# Minibinder variants against translation initiation factor 1A

Target, translation initiation factor 1A: MGKDKNQPTQEEIEISRIRVPRQNEVLAVVESMVGGDRLRAKCDDGNERICRIPGKMRKRIWIRTGDLILVEPWVVQSNERGDVAFKYTSTQANWLRRKGYVKGMIIE

Starting binder: GPPEEYVEVVIKSYTKDPEELWDRVLELAEEKGYDKILMKGYDDGRVQIYLIANVTGKSEEEKEKIRKQLEELAKEIEKIIEEINQ

Co-folded model of the target and the binder:
């Protein structure tokens, strides 16, 4: 049944705060780290992009292969390049995967 | 408003245990009140940690003081890396 029905778990709190992609953002999975401040990401629009990790980050972030992120495509070369806009926690990413939001990015 | 200006200190090293390193870095950052840290991990154990501070509108003396603070923080992180790699 559960321990305390009136207290949300840490997992429930994290899920309630899952950031929704903006119109100019796409969901992506980090495929590999590339040199410098860049990474390669498989995006949910079918594109594979080389993405920059902006130097003026707004919070404490650890990024590695397999992470779920949001990418803002560049105006130029928008199918090939973008900026990393956000990184989901493992809890949030697992939830998004279970709900089917990540199916289009399954690595083969 | 004025263009944003940042100072940055970068640590390039190797870690046997990037998850323990990140946990220790977060603890240190909380202790010191720092909130802009990027860590990149590589499959071969390489790590890059970026310590970033916004210095928009600060004097050159203030910027240098902040850079020194970031450099001291970086030394603490390097010591943590050495401890983990033992």
């Amino acid at each position: 049944m559960g321990k305390d029905k009136n207290q949300p778990t840490q997992e429930e709190i994290e899920i309630s705060r899952i950031r929704v992609p903006r119109q100019n953002e796409v969901l992506a999975v980090v495929e590999s780290m590339v040199g410098g401040d860049r990474l390669r990401a498989k995006c949910d629009d079918g594109n594979e992009r080389i993405c920059r990790i902006p130097g003026k980050m707004r919070k404490r972030i650890w990024i590695r292969t397999g992470d779920l992120i949001l990418v803002e495509p560049w105006v130029v070369q928008s199918n090939e390049r973008g900026d990393v806009a956000f990184k989901y926690t493992s809890t949030q990413a697992n939830w998004l995967r279970r709900k089917g939001y990540v199916k289009g990015m399954i690595i083969e | 408003g004025p263009p944003e200006e940042y100072v940055e200190v970068v640590i390039k090293s190797y870690t046997k245990d990037p998850e323990e390193l990140w946990d220790r870095v977060l603890e240190l950052a909380e202790e010191k009140g720092y909130d802009k840290i990027l860590m990149k991990g590589y499959d071969d154990g390489r790590v890059q940690i970026y310590l970033i501070a916004n210095v928009t509108g600060k004097s050159e003396e203030e910027k240098e003081k902040i850079r020194k603070q970031l450099e001291e923080l970086a030394k603490e992180i390097e010591k943590i890396i050495e401890e983990i790699n033992q």

All structures here are predicted, and the binding outcomes are computed from them rather than measured.

1. Q: Is P18V+I37M predicted to be beneficial, detrimental, or neutral? A: Detrimental. In the starting binder, Pro18 rests against target Trp62, and Ile37 pairs its backbone with target Ile61. The candidate has no reliable pose, and neither swap can be blamed alone. The start remains the best design so far.

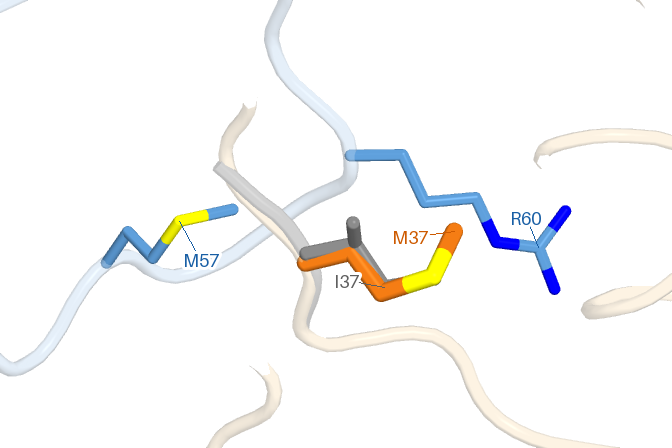
I37M on the earlier pose near target Met57 and Arg60, with the old side chain gray, the new one orange and target residues blue. In every panel, a dashed line is a polar contact in that particular model; some don't hold up in repeat predictions, and the text doesn't count them.

2. Q: What does E30D+Y42E do to predicted affinity for the target? A: Raises it greatly. On binder helix 1, the shorter Asp30 keeps the salt bridge to target Arg60. On strand 2, Glu42 touches target Met33 as tyrosine does and adds a hydrogen bond to its backbone. Binder Ile37 gains backbone bonds to target Arg58 and Arg60, and binder Leu38 now meets that Arg58, suggesting a closer fit along the strand. Both swaps carry forward and share the credit.

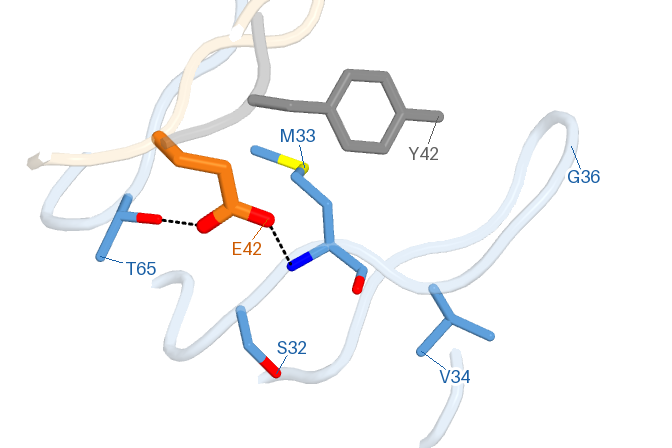
Y42E beside target Ser32, Met33, Val34, Gly36 and Thr65.

3. Q: Is the D30Y candidate worth pursuing for binding? A: No, it is predicted to bind far worse. Binder Asp30 offers a negative charge to target Arg60, which a bulky, neutral tyrosine cannot do. Losing that pairing may explain why no dependable pose emerges. Asp30 stays.

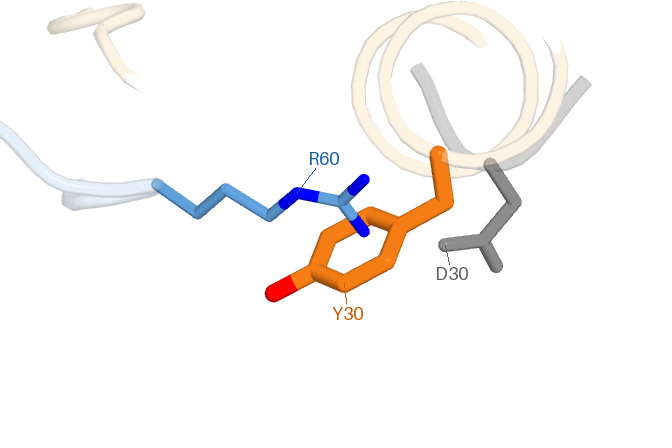
D30Y overlaid on the earlier pose, with target Arg60.

4. Q: Does W22M leave predicted binding better or worse than the best design so far? A: Much worse. From helix 1, binder Trp22 lies against target Arg60, Ile61 and Trp62. The candidate cannot be placed with confidence, probably because a slender methionine cannot cover the same surface as the broad ring. Trp22 stays.

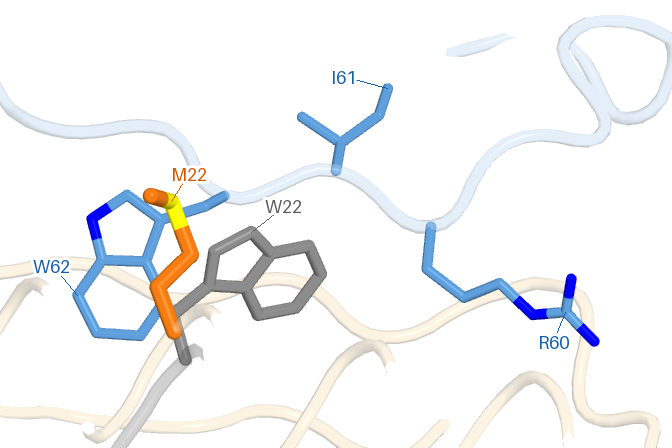
W22M with target Arg60, Ile61 and Trp62.

5. Q: Which label fits the prediction for A29L+L38Y: beneficial, detrimental, or neutral? A: Strongly detrimental. Binder Ala29 hydrogen-bonds through its backbone to target Arg60, while binder Leu38 nestles among target Ile53, Arg58, Ile61 and Ile63. With both side chains enlarged, no convincing pose appears. Crowding is plausible at either site, and both swaps are dropped.

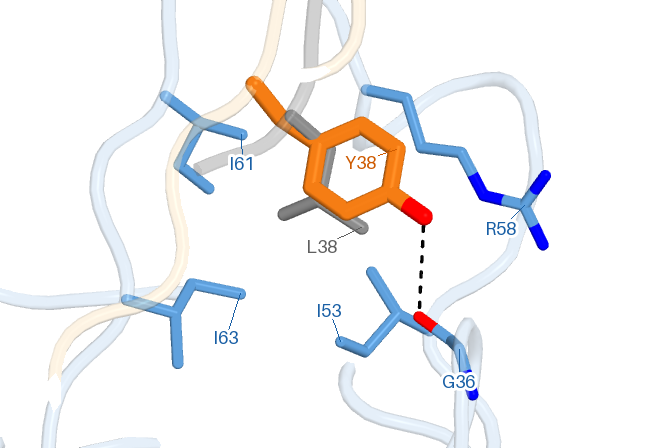
L38Y among target Gly36, Ile53, Arg58, Ile61 and Ile63.

6. Q: What does M39R+E42Q do to modelled affinity? A: Lowers it sharply. On strand 2, binder Met39 touches target Trp62 and pairs its backbone with target Ile61 and Ile63, while binder Glu42 engages target Met33. The swaps put a charge at a hydrophobic contact and remove one at position 42. Either could account for the uncertain pose, and neither is kept.

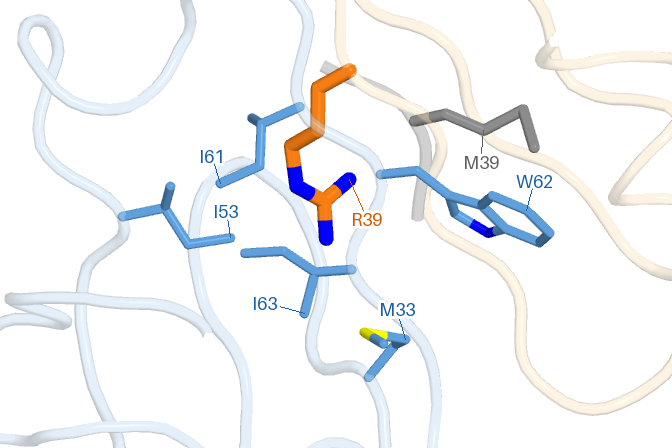
M39R overlaid on the earlier pose, near target Ile61, Trp62 and Ile63.

7. Q: Is E42R worth pursuing for binding? A: No, it is expected to bind far worse. Binder Arg42 still touches target Met33 but loses the hydrogen bond to its backbone, and neighbouring binder Gly41 loses its backbone bond to target Thr65. Contact with Met33 alone seems too little to secure this end of the strand. Glu42 stays.

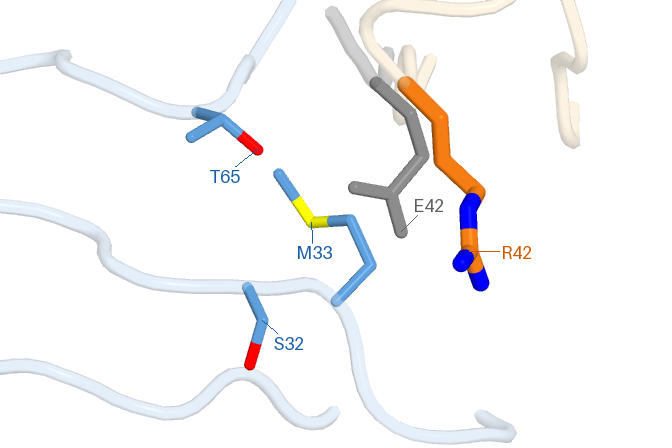
E42R with target Ser32, Met33 and Thr65.

8. Q: Is D35T predicted to bind better or worse than the best design so far? A: Far worse. In the binder loop before strand 2, Asp35 lies against target Lys59 and forms a salt bridge with it. Threonine gives up both contacts and retains only the backbone bond to target Arg60, which suggests that the acidic side chain matters here. Asp35 stays.

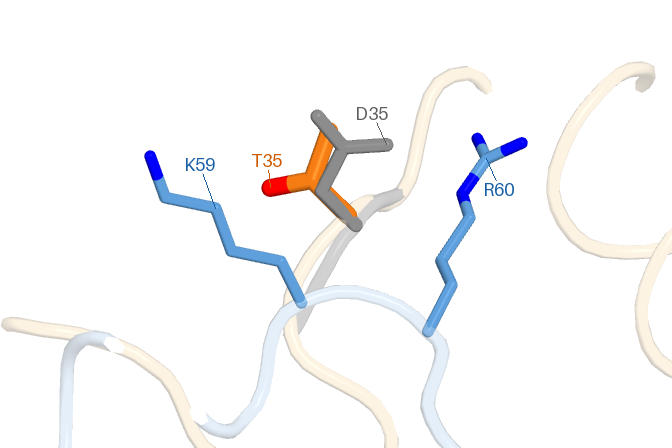
D35T beside target Lys59 and Arg60.

9. Q: Is L38Y alone predicted to be beneficial, detrimental, or neutral? A: Strongly detrimental. Binder Tyr38 reaches the backbone of target Gly36 with a hydrogen bond and still touches target Ile61, but parts from Ile53, Arg58 and Ile63. Binder Ile37 and Ile52 also lose target Arg58, and binder Lys40 loses target Ile53. The ring seems to fit poorly, doing harm even without A29L. Leu38 stays.

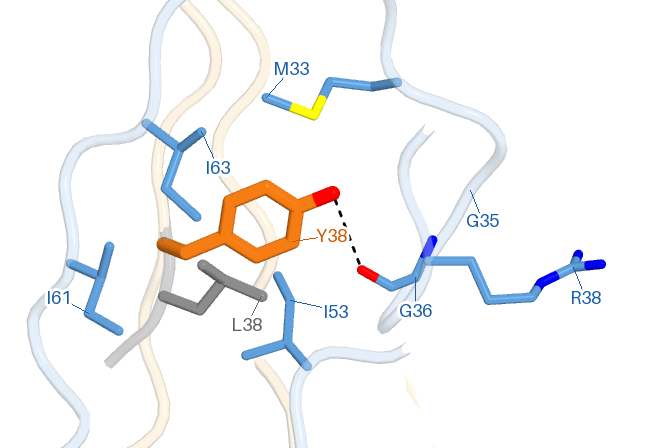
L38Y with target Gly36, Ile53, Ile61 and Ile63 among the surrounding residues.

10. Q: What does Y34D do to computed affinity? A: Lowers it greatly. Binder Tyr34, in the loop, makes a backbone hydrogen bond to target Arg60, and the candidate has no trustworthy pose. That contact does not explain the loss, since aspartate has the same backbone. The ring may help shape the loop, and Tyr34 stays.

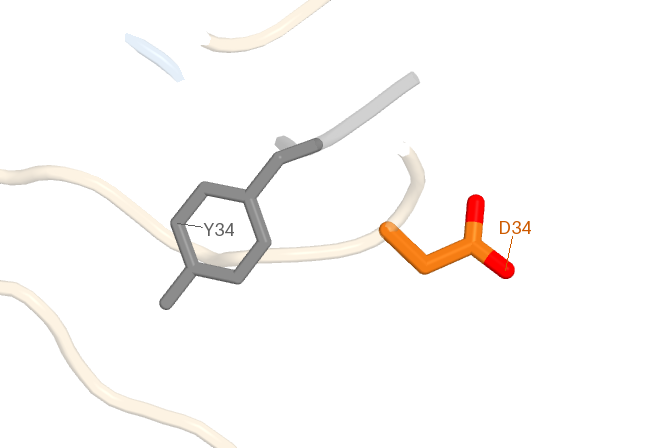
Y34D overlaid on the earlier pose, with no target residue close enough to draw.

11. Q: Is the I37D candidate worth pursuing for binding? A: No, its predicted binding is much weaker. Binder Ile37 pairs its backbone with target Arg58, Arg60 and Ile61. Aspartate trades these bonds for contact and a salt bridge with that Arg58, and the pose shifts. Binder Asp35 and Leu38 find new backbone partners, but Leu38 leaves target Ile53. The new charge pair apparently cannot make up for the disturbed strand pairing, so Ile37 stays.

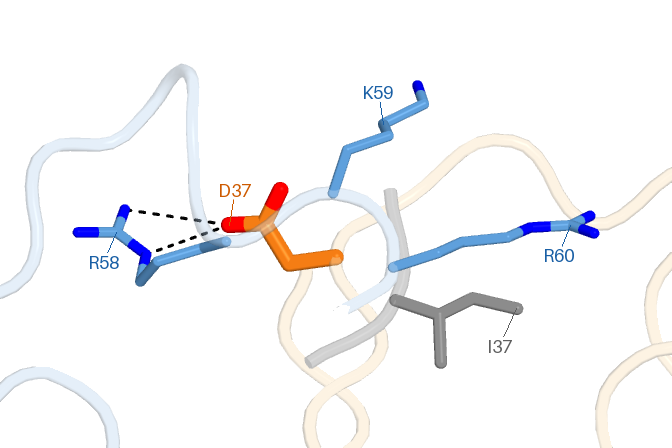
I37D with target Arg58, Lys59 and Arg60.

12. Q: Does E42M+I52R leave modelled binding better or worse than the best design so far? A: Much worse. Binder Met42 finds no lasting partner in place of target Met33. On binder strand 3, Ile52 rests on target Arg58, whereas Arg52 only grazes target Gln10. The pose moves, separating binder Glu19 from target Arg64 and binder Lys40 from target Ile53. A lost hydrogen bond and charge repulsion could both contribute, and both swaps are dropped.

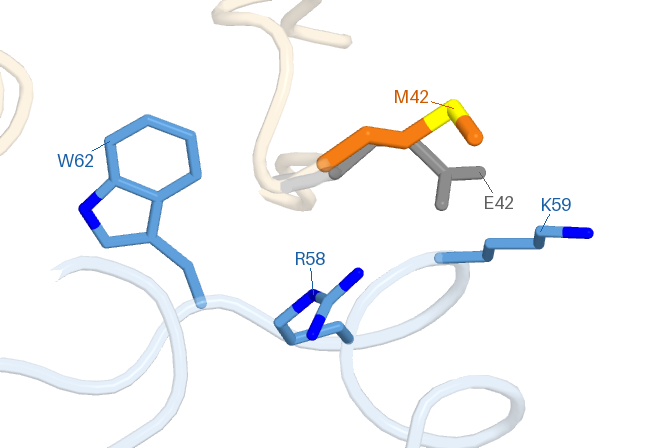
E42M with the old binder overlaid on the new pose, near target Arg58, Lys59 and Trp62.

13. Q: Which label fits the prediction for I52E: beneficial, detrimental, or neutral? A: Beneficial. Where binder Ile52 simply leans on target Arg58, Glu52 forms a salt bridge with it. A negative charge seems to suit this basic target loop, and the swap carries forward.

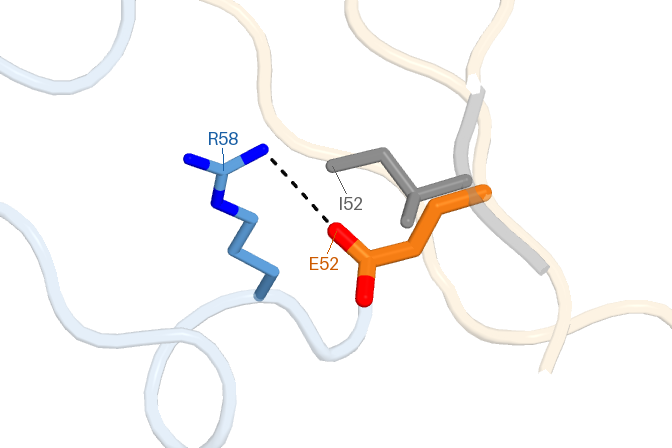
I52E beside target Arg58.

14. Q: What does G41F do to predicted affinity? A: Lowers it. Binder Phe41 preserves glycine's backbone bonds from strand 2 to target Ile63 and Thr65 and adds contact with target Arg64. These contacts do not explain the decline, but they show that touching more of the target need not help. Gly41 stays.

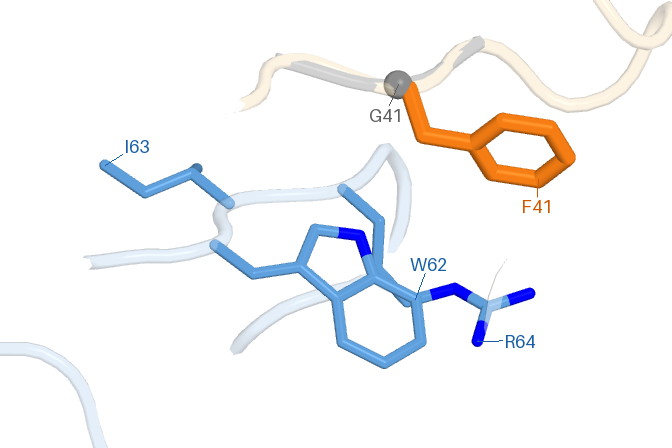
G41F with target Trp62, Ile63 and Arg64.

15. Q: Is L38D worth pursuing for binding? A: No, it is predicted to bind far worse. Binder Leu38 sits against target Ile53, Ile61 and Ile63 as well as Arg58, and with aspartate no reliable pose remains. Burying a short, charged side chain among isoleucines is probably too costly, even with an arginine nearby. Leu38 stays.

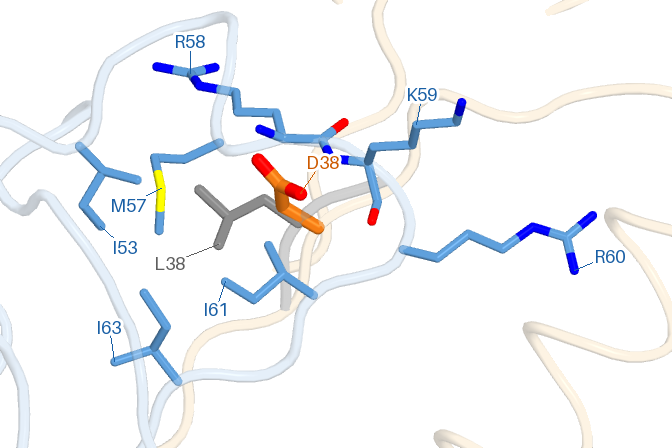
L38D overlaid on the earlier pose, near target Ile53, Arg58, Ile61 and Ile63.

16. Q: Is K40L expected to bind better or worse than the best design so far? A: Better. Binder Lys40 hydrogen-bonds to the backbone of target Val34, Gly36 and Arg38. Leucine forfeits those bonds, stays against target Met33 and Ile53, and adds target Asp37, which binder Tyr50 now engages too. There are costs: binder Glu52 loses its salt bridge, binder Leu38 leaves target Ile63, and binder Glu8 nears the like charge of target Asp37. A nonpolar side chain may suit this patch well enough to outweigh them. The swap carries forward.

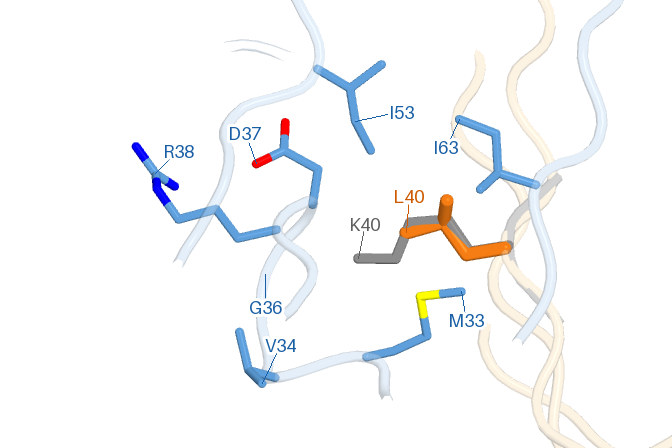
K40L among target Met33, Val34, Gly36, Asp37, Arg38 and Ile53.

17. Q: Is K36D+G41E predicted to be beneficial, detrimental, or neutral? A: About neutral. Binder position 36 exchanges a hydrogen bond to the backbone of target Gly55 for a salt bridge with target Lys59, which binder Asp35 no longer rests against. Binder Glu41 keeps its backbone pairing and adds a hydrogen bond to target Trp62 and a salt bridge to target Arg64. The swaps may offset each other, or these charge pairs may add little. Neither is kept.

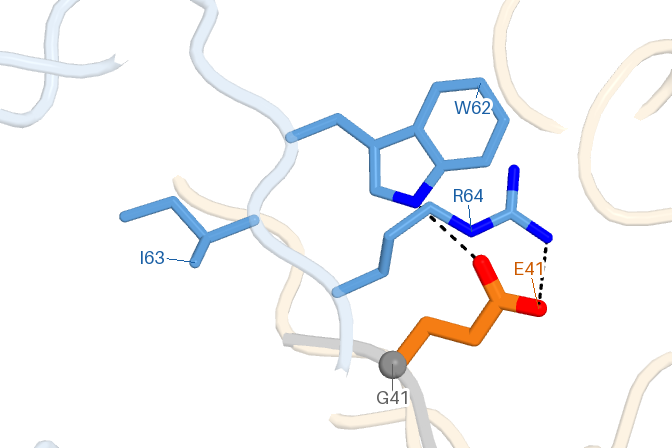
G41E with target Trp62, Ile63 and Arg64.

18. Q: What does A29E+D35Y do to modelled affinity? A: Lowers it steeply. Binder Ala29 and Asp35 both hold target Arg60 through their backbones, and Asp35 also touches target Lys59. The candidate's placement is uncertain. Larger side chains may disturb the fit around Arg60, though their effects cannot be separated. Both swaps are dropped.

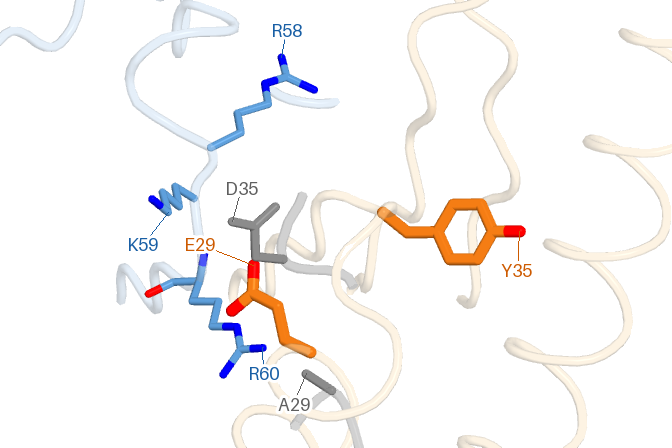
A29E+D35Y overlaid on the earlier pose, with target Arg58, Lys59 and Arg60.

19. Q: Is the L38E candidate worth pursuing for binding? A: No, it is expected to bind much worse. Binder Glu38 still reaches target Ile53 and Ile61, but it leaves target Arg58 and brings a negative charge close to target Asp37. Binder Ile37 also loses its backbone bond to that Arg58. Repulsion and a poor match to the isoleucines are likely causes. Leu38 stays.

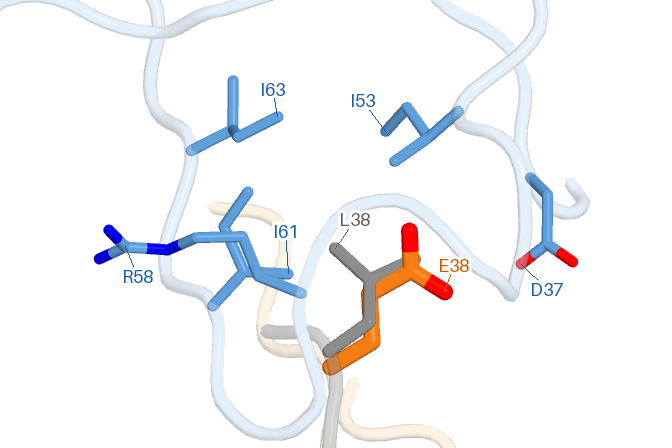
L38E with target Asp37, Ile53, Arg58, Ile61 and Ile63.

The best design overall is candidate 16, which carries E30D+K40L+Y42E+I52E. It is predicted to bind far better than the start, and its interface is modelled with confidence.

Final binder: GPPEEYVEVVIKSYTKDPEELWDRVLELADEKGYDKILMLGEDDGRVQIYLEANVTGKSEEEKEKIRKQLEELAKEIEKIIEEINQ

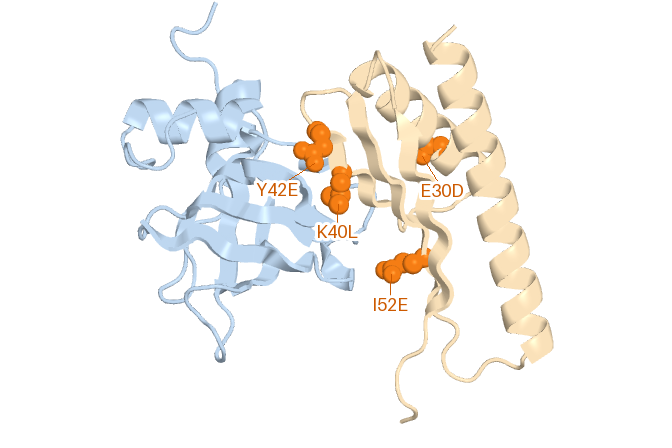
The whole final complex, with the target pale blue, the binder pale orange and side chains that differ from the start as orange spheres.

The predictions favor a binder whose strand 2 pairs its backbone, at positions 37, 39 and 41, with the target stretch from Arg58 to Thr65. Isoleucine, methionine and glycine serve well there. Between them, leucines at 38 and 40 cover the hydrophobic surface of target Met33, Ile53 and Ile61, and Glu42 holds the backbone of that methionine. From helix 1, the broad ring of binder Trp22 covers target Arg60 through Trp62.

Around this core, the predictions favor acidic binder residues at 30, 35 and 52, toward the target's basic Arg58 to Arg60 loop, although the Glu52 salt bridge is absent from the final model. They also favor retaining binder Tyr34. They disfavor an acid or tyrosine at binder position 38, aspartate at 37, tyrosine at 30, phenylalanine at 41 and arginine at 42. An added salt bridge or hydrogen bond appears to be a poor trade when it disturbs the backbone pairing and the hydrophobic fit.